# A nanobody against a Sulfobacillus DUF5615 protein

Our target is a DUF5615 domain-containing protein from Sulfobacillus: MRFKLDENMPVSLVRTLNQAGYDVETVYSESIAGIADDTLLDVCQSEQRILMTLDLDFANVVDYPPGTYAGIVVFRLKETGATATAVGVRRWLLAVRNARMQPGSLWIVDDYRIRIRMPSHDLGGE

And here is the nanobody we start from: QVQLQESGGGLVQAGGSLRLSCAASAAISSFKSMGWYRQAPGKERAAAAAAEGDGSTNAADSVKGRFTISRDNAKNTVYLQMNSLKPEDTAVYYCAALRLGDWEILYWGQGTQVTVSS

Predicted complex (target, then binder):
């Protein structure tokens, strides 16, 4: 899996995710920190990267239909410091091993649950 | 929201037994699976045992033959029977449950401490 970390994600997670065997970029390493949300998702789609973010706006399936992107992981945590966010990411990594990540899925990681919206399947499509 | 509450943890001597309980605030027949994870000091959280909705069960290799998971749908409870406990079984044990639907939802509890003394 290939990831893009939003500017609100701790940069220390780059090492954590790289050590787990993932290809990770940040908005800082690509000089795009602070761009508009829809522009960020377009960049993630063009690079085929899953977005990781603390910004709950990306959980809006009307504004950002997840089926058009490589994947979206939103962390909705009571505390958002670097330690708490790292715990949330590690919890998500365990869940991904149990439920295969699919392109177009949306994951909302709370303190005590993970909610997963899978992409719609259209039997008339490809 | 579904709440999961673990109980039955505590201090036990090596070779002893404990039974953990996980009570759910919703009918556990609605879950695809329920199970137990554990996190030892300085280690990552790892799966211990799971019970699927079809009645099948599985356990991690490190606890096979010693840990048995069971479901009681009438009591909305999942049990973990832990026998022949070893000091390396010392961990916080977390109950977890997977519900399917338009959203797949993975729940977990706050955990219960198990300490195995030598």
């Amino acid at each position: 899996m290939r990831f893009k970390l939003d500017e609100n994600m701790p940069v220390s997670l780059v090492r954590t995710l790289n050590q787990a065997g993932y290809d990770v970029e940040t908005v800082y390493s690509e000089s795009i920190a602070g761009i508009a949300d829809d522009t960020l998702l377009d960049v993630c789609q063009s690079e085929q990267r899953i977005l990781m973010t603390l910004d709950l706006d990306f959980a809006n399936v009307v504004d950002y239909p997840p089926g058009t992107y490589a994947g979206i992981v939103v962390f909705r945590l009571k505390e958002t410091g670097a330690t708490a966010t790292a715990v949330g990411v590690r919890r998500w990594l365990l869940a991904v091993r149990n439920a295969r990540m699919q392109p177009g899925s949306l994951w909302i990681v709370d303190d005590y649950r993970i909610r997963i919206r899978m992409p719609s399947h259209d039997l008339g499509g490809e | 929201q579904v709440q999961l509450q673990e109980s039955g943890g505590g201090l036990v001597q090596a070779g002893g037994s404990l039974r953990l309980s996980c009570a759910a605030s919703a009918a556990i027949s609605s879950f695809k699976s329920m199970g137990w994870y554990r996190q030892a000091p300085g280690k990552e959280r790892a799966a211990a045992a799971a019970a699927e909705g079809d009645g099948s069960t599985n356990a991690a290799d490190s606890v096979k033959g010693r840990f048995t998971i069971s479901r009681d749908n009438a009591k909305n409870t999942v049990y973990l029977q832990m026998n022949s406990l070893k000091p390396e079984d010392t961990a916080v044990y977390y109950c977890a449950a997977l519900r399917l639907g338009d959203w797949e939802i993975l729940y977990w509890g706050q955990g219960t401490q198990v300490t195995v003394s030598s």

Every structure and every effect on binding that we will discuss is a computed estimate, untested by experiment. Residues are numbered sequentially along each chain, without an antibody numbering scheme.

Let's look at the site. The target offers a strand in which arginines alternate with isoleucines, from Arg113 to Arg117, beside a helix bearing Arg91 and Leu94. The binder lays its CDR3 along that strand. Its Glu104, Leu106 and framework Trp108 make backbone hydrogen bonds with the target's Ile116, Ile114 and Tyr112, respectively, much as in a beta sheet. Each round alters the current lead, meaning the best design so far.

## CDR3 along the target's strand

Round one is E52Q/E104L. The binder's Glu52, in CDR2, has no lasting contact with the target, while Glu104 rests against the target's Ile116 and Met118. With both swaps in place, the binder is predicted to underperform the current lead. No reliable binding pose emerges, and we cannot tell which swap is responsible.

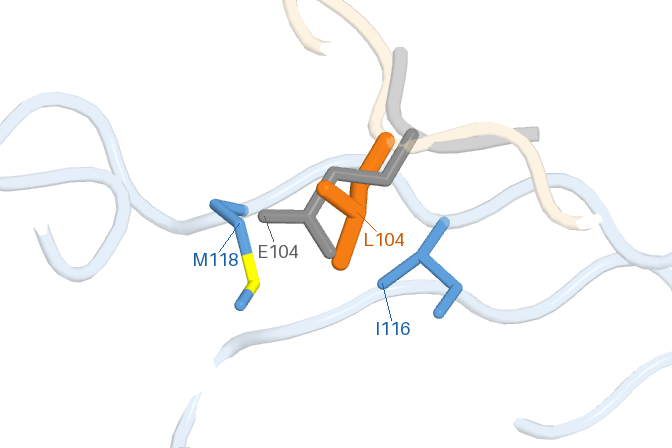
E104L beside the target's Ile116 and Met118, with the old side chain gray, the new one orange and target residues blue. Dashes in these pictures mark polar contacts in a single prediction; the description keeps to bonds found in a majority of the models.

Round two is W103K/I105V. The binder's Trp103 lies across the target's Leu106, Ile108, Arg115, Ile116 and Arg117, and its Ile105 touches Arg113 and Arg115. Owing to this pair, the modeled complex weakens. Its geometry is uncertain, but trading a broad ring for a positive charge among arginines seems a likely cost.

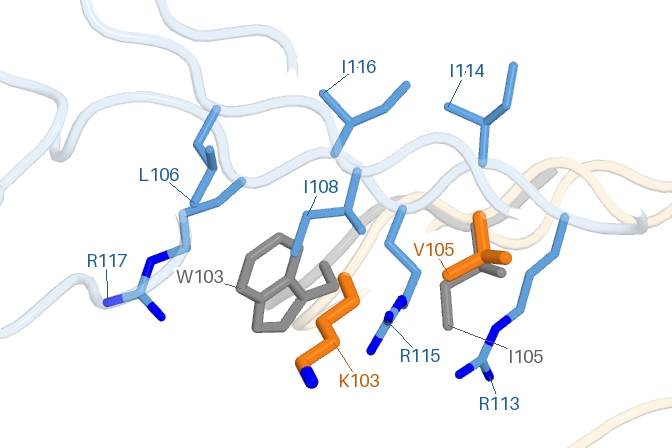
W103K/I105V laid onto the earlier design's pose, near the target's Leu106, Ile108 and Arg113 through Arg117.

Next comes E104A alone, at the residue touching the target's Ile116 and Met118. When it is introduced into the current lead, predicted binding declines. We get no dependable pose, though alanine is plausibly too small to cover those hydrophobic neighbors.

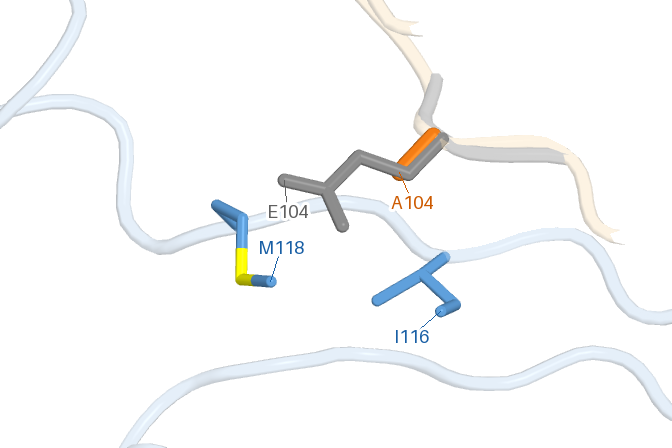
E104A with the target's Ile116 and Met118.

Round four, E104K/L106D, changes that same glutamate along with the binder's Leu106, which touches the target's Ala95 and pairs with Ile114. With these in place, the modeled binder appears to fall behind the current lead. It finds no convincing placement. Either charge could be at fault, since both land where the starting pose has nonpolar neighbors.

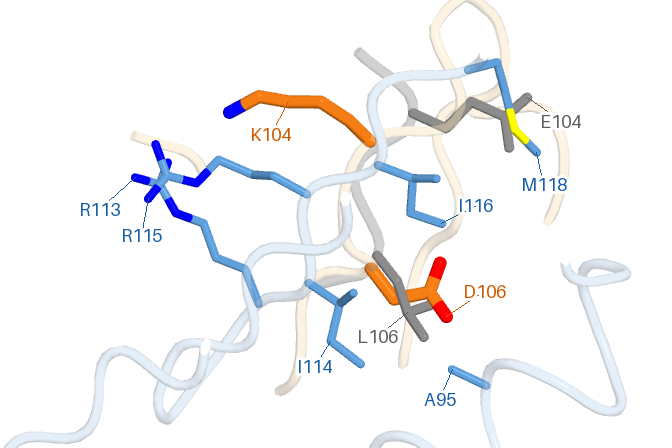
E104K/L106D laid onto the earlier design's pose, near the target's Ala95, Ile114, Ile116 and Met118.

Round five, L106V, changes only the leucine beside the target's Ala95 and Ile114. Owing to this swap, the complex is expected to weaken. The pose is unresolved, but valine is also hydrophobic, so leucine's reach or shape may matter.

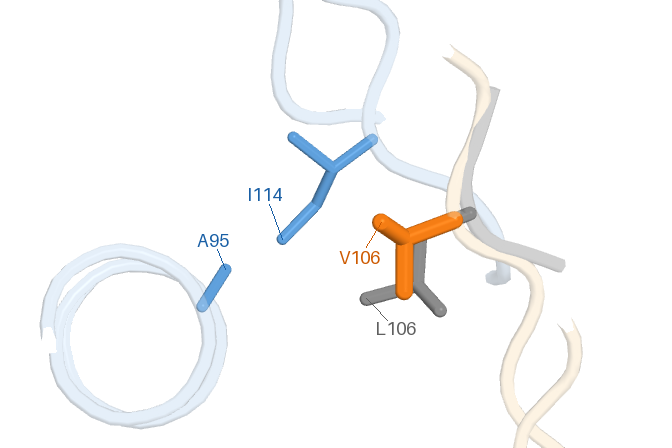
L106V with the target's Ala95 and Ile114.

Now take Y107A, where the binder's tyrosine leans on the target's Arg113. When alanine goes in, computed binding drops. No trustworthy pose results; perhaps a methyl group offers the arginine too little surface.

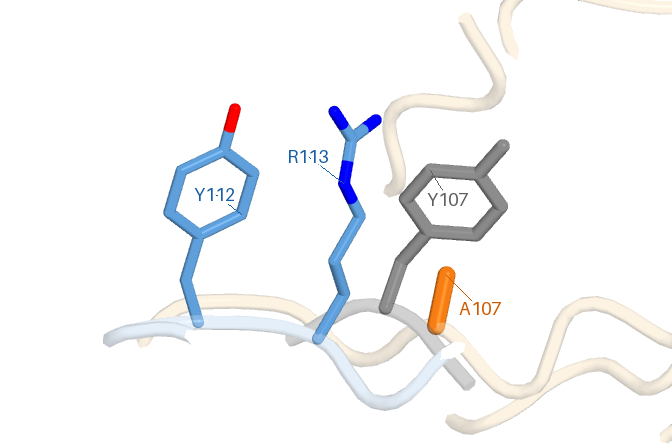
Y107A with the target's Tyr112 and Arg113.

Round seven is L100I/I105T. The binder's Leu100 makes no steady contact, while Ile105 sits against the target's Arg113 and Arg115. With this pair in place, the binder is predicted to trail the current lead. We have no firm pose to inspect. Threonine's polarity might suit the arginines' carbon stems poorly, or the other swap might disturb the loop.

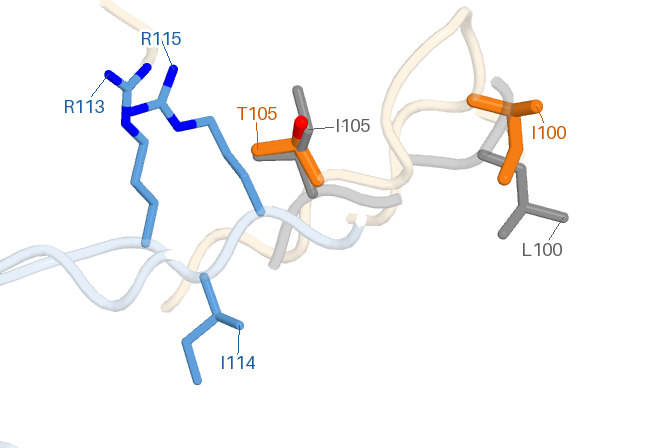
L100I/I105T with the target's Arg113, Ile114 and Arg115.

Round eight, W103E/I105M, replaces the tryptophan over the target's Leu106 and Ile108, and the isoleucine against Arg113 and Arg115. Owing to these swaps, the modeled complex loosens. Its arrangement remains unclear. A negative charge may not repay the loss of the ring, although methionine could share the blame.

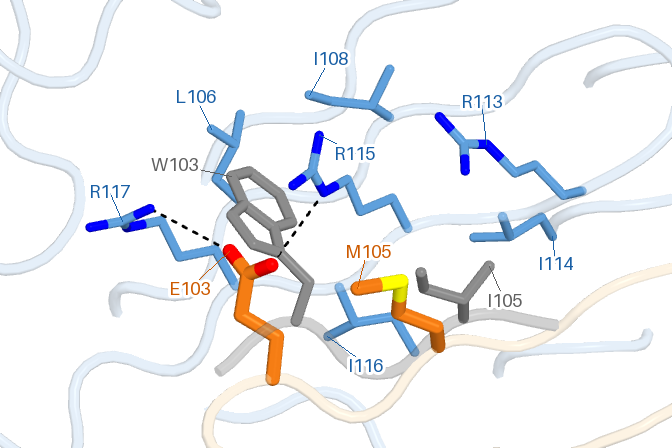
W103E/I105M with the target's Leu106, Ile108 and Arg113 through Arg117.

Round nine is L106Y/Y107R, at the binder residues touching the target's Ala95 and Arg113, respectively. When both enter the current lead, predicted binding declines. With no settled pose, we can only suspect crowding by the tyrosine, repulsion between arginines, or both.

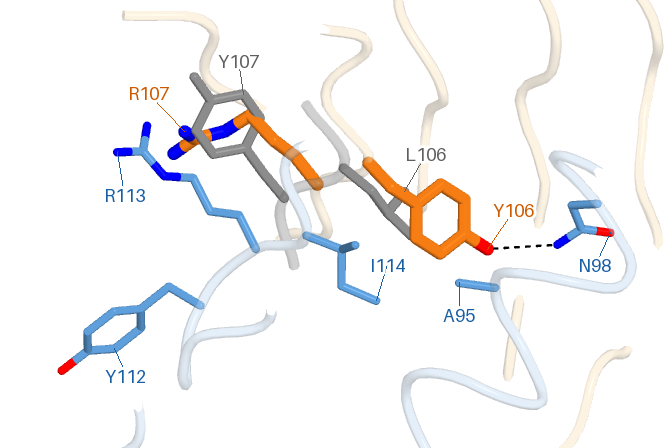
L106Y/Y107R with the target's Ala95, Asn98, Tyr112, Arg113 and Ile114.

## The patch around Ile116, Arg117 and Met118

Round ten is E104I, again at the glutamate lying against the target's Ile116 and Met118. With this swap in place, the binder is predicted to outbind the current lead, and we carry it forward. Isoleucine keeps both contacts and the backbone bond, while the binder's Gln110 gains a hydrogen bond to the target's Tyr112.

Why isoleucine? Hydrophobicity alone seems insufficient, given alanine's result and, less cleanly, leucine's alongside E52Q. Isoleucine branches at its beta carbon, which favors an extended backbone, so it may steady the strand pairing while covering the patch.

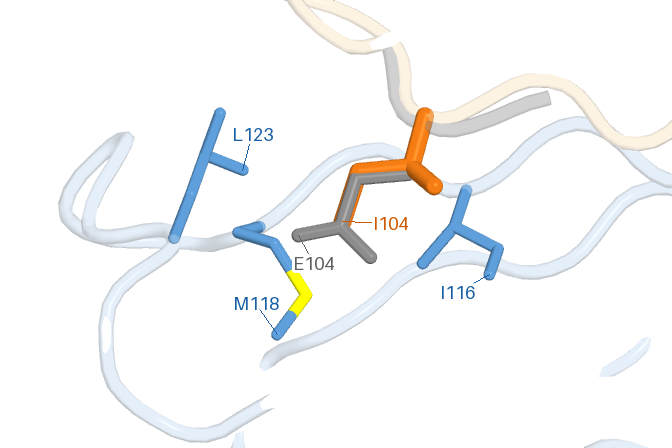
E104I with the target's Ile116, Met118 and Leu123.

Round eleven is D102E/Y107M. The binder's Asp102 only grazes the target's Ile116, Arg117 and Met118, while Tyr107 rests on Arg113. Owing to this pair, the modeled complex strengthens greatly, and both swaps join the current lead. Glu102 now lies against Arg117 and forms a salt bridge, presumably helped by its extra methylene. Met107 just brushes Tyr112 and Arg113, and Gln110 loses its hydrogen bond. The salt bridge is an attractive explanation, but neither swap is tried alone.

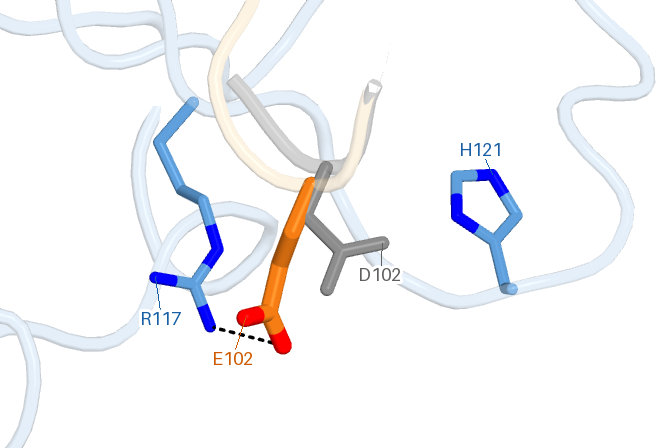
D102E with the target's Arg117 and His121.

## The face bearing Arg113 and Arg115

Round twelve is G53S/I105V. The binder's Gly53, in CDR2, has no regular partner on the target, and Ile105 now packs only on Arg115. When these swaps are introduced, predicted binding holds about steady, so the current lead stays. Ser53 forms no lasting contact, and Val105 keeps Arg115. Valine seems tolerated, which points toward W103K as the trouble in round two.

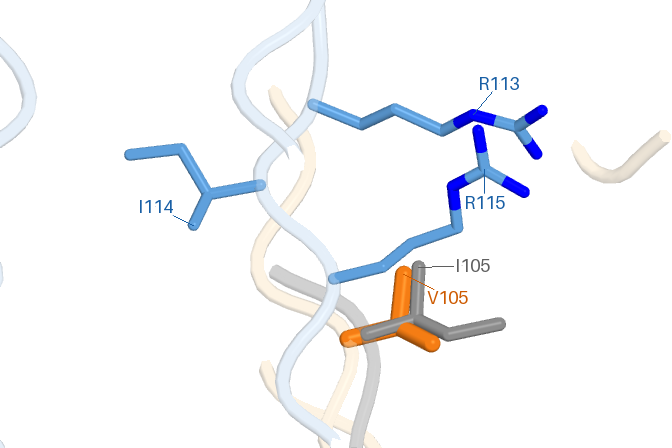
I105V from round twelve, with the target's Arg113, Ile114 and Arg115.

Round thirteen is S33V/I105V. The binder's Ser33, in CDR1, has no steady target contact, and Ile105 again starts on Arg115. With this pair in place, the binder is expected to outbind the current lead, and we keep both swaps. Val105 touches Arg113 as well as Arg115, while Val33 gains no persistent contact. Comparison with the previous round suggests an indirect contribution from Val33, or a cost from Ser53, but the contacts do not settle it.

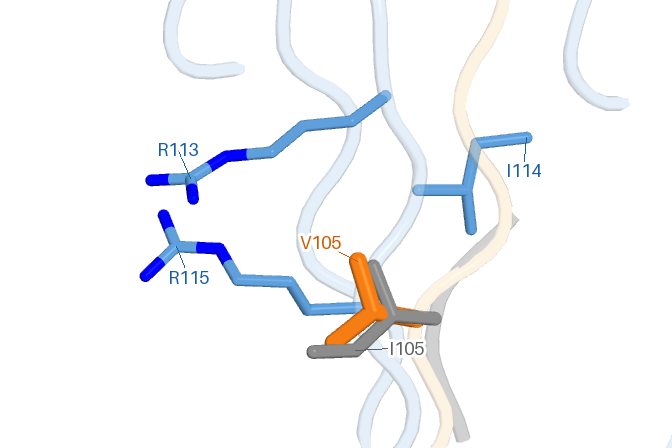
I105V from round thirteen, with the target's Arg113, Ile114 and Arg115.

Round fourteen is M107R. In the current lead, this methionine packs against the target's Arg113. Owing to the swap, the computed complex weakens sharply. The new arginine still touches Arg113, bringing positive charges together, and the binder's Val105 loses its contact there. Repulsion is the likely reason, and it would fit round nine too.

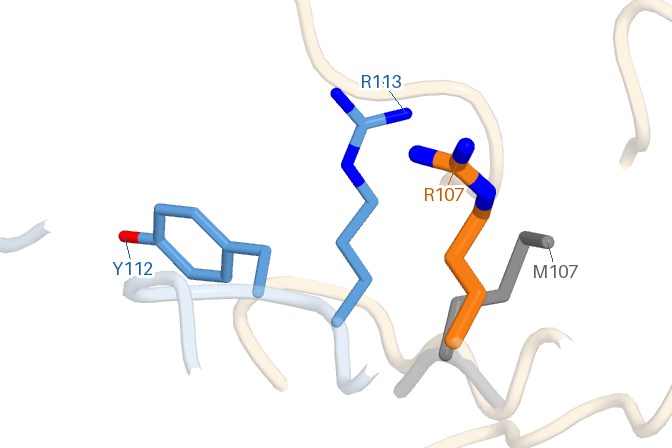
M107R with the target's Tyr112 and Arg113.

Round fifteen, M107G, replaces the same methionine against Arg113. When glycine is introduced, predicted binding falls steeply. Gly107 scarcely meets the target's Tyr112 and Arg113, and Val105 again loses Arg113; a new hydrogen bond from the binder's Gln1 to that arginine does not compensate. As with alanine, missing bulk is a plausible cause, and glycine may also loosen the strand.

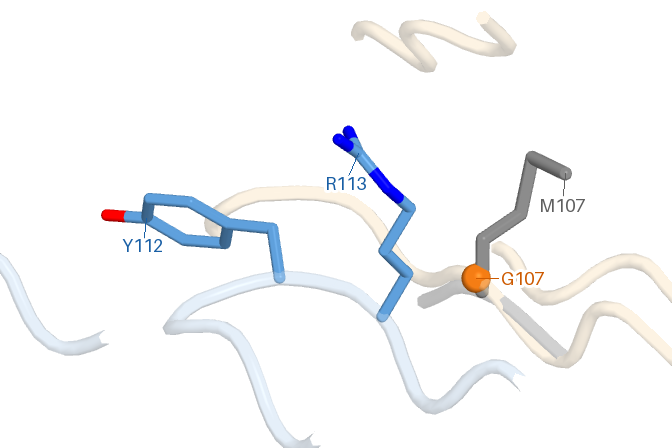
M107G with the target's Tyr112 and Arg113.

## The whole interface

The best design overall comes from round thirteen and carries S33V/D102E/E104I/I105V/Y107M: QVQLQESGGGLVQAGGSLRLSCAASAAISSFKVMGWYRQAPGKERAAAAAAEGDGSTNAADSVKGRFTISRDNAKNTVYLQMNSLKPEDTAVYYCAALRLGEWIVLMWGQGTQVTVSS

It is predicted to bind far better than our starting nanobody, with moderate confidence in the modeled interface.

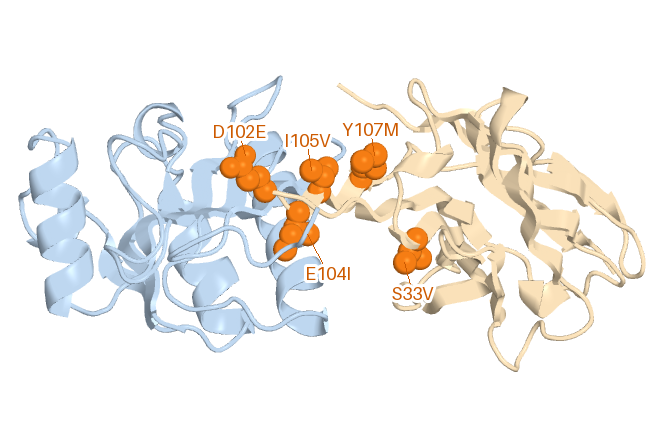
The whole final complex, with the target pale blue, the binder pale orange and side chains that differ from the start as orange spheres.

So what does this target want? The predictions favor a binder strand paired with its backbone through positions 104, 106 and 108. They favor isoleucine at 104, over the target's Ile116 and Met118, and keeping leucine at 106. The binder's Trp103 covers the surface around the target's Leu106 and Ile108, and Trp108 packs on Arg91 and Asp111 through Ile114. Trp108 is never varied, and Trp103 is replaced only in paired swaps.

Facing the arginines, the favored designs have glutamate at 102 to reach Arg117, valine or isoleucine at 105 against Arg115, and a substantial uncharged side chain at 107, such as methionine, against Arg113. Valine at 33 belongs to the best design, though its role is unexplained.

The predictions argue against a positive charge beside Arg113 and against shrinking 104, 106 or 107. More tentatively, they also discourage putting a charge in place of the binder's Trp103 or Leu106.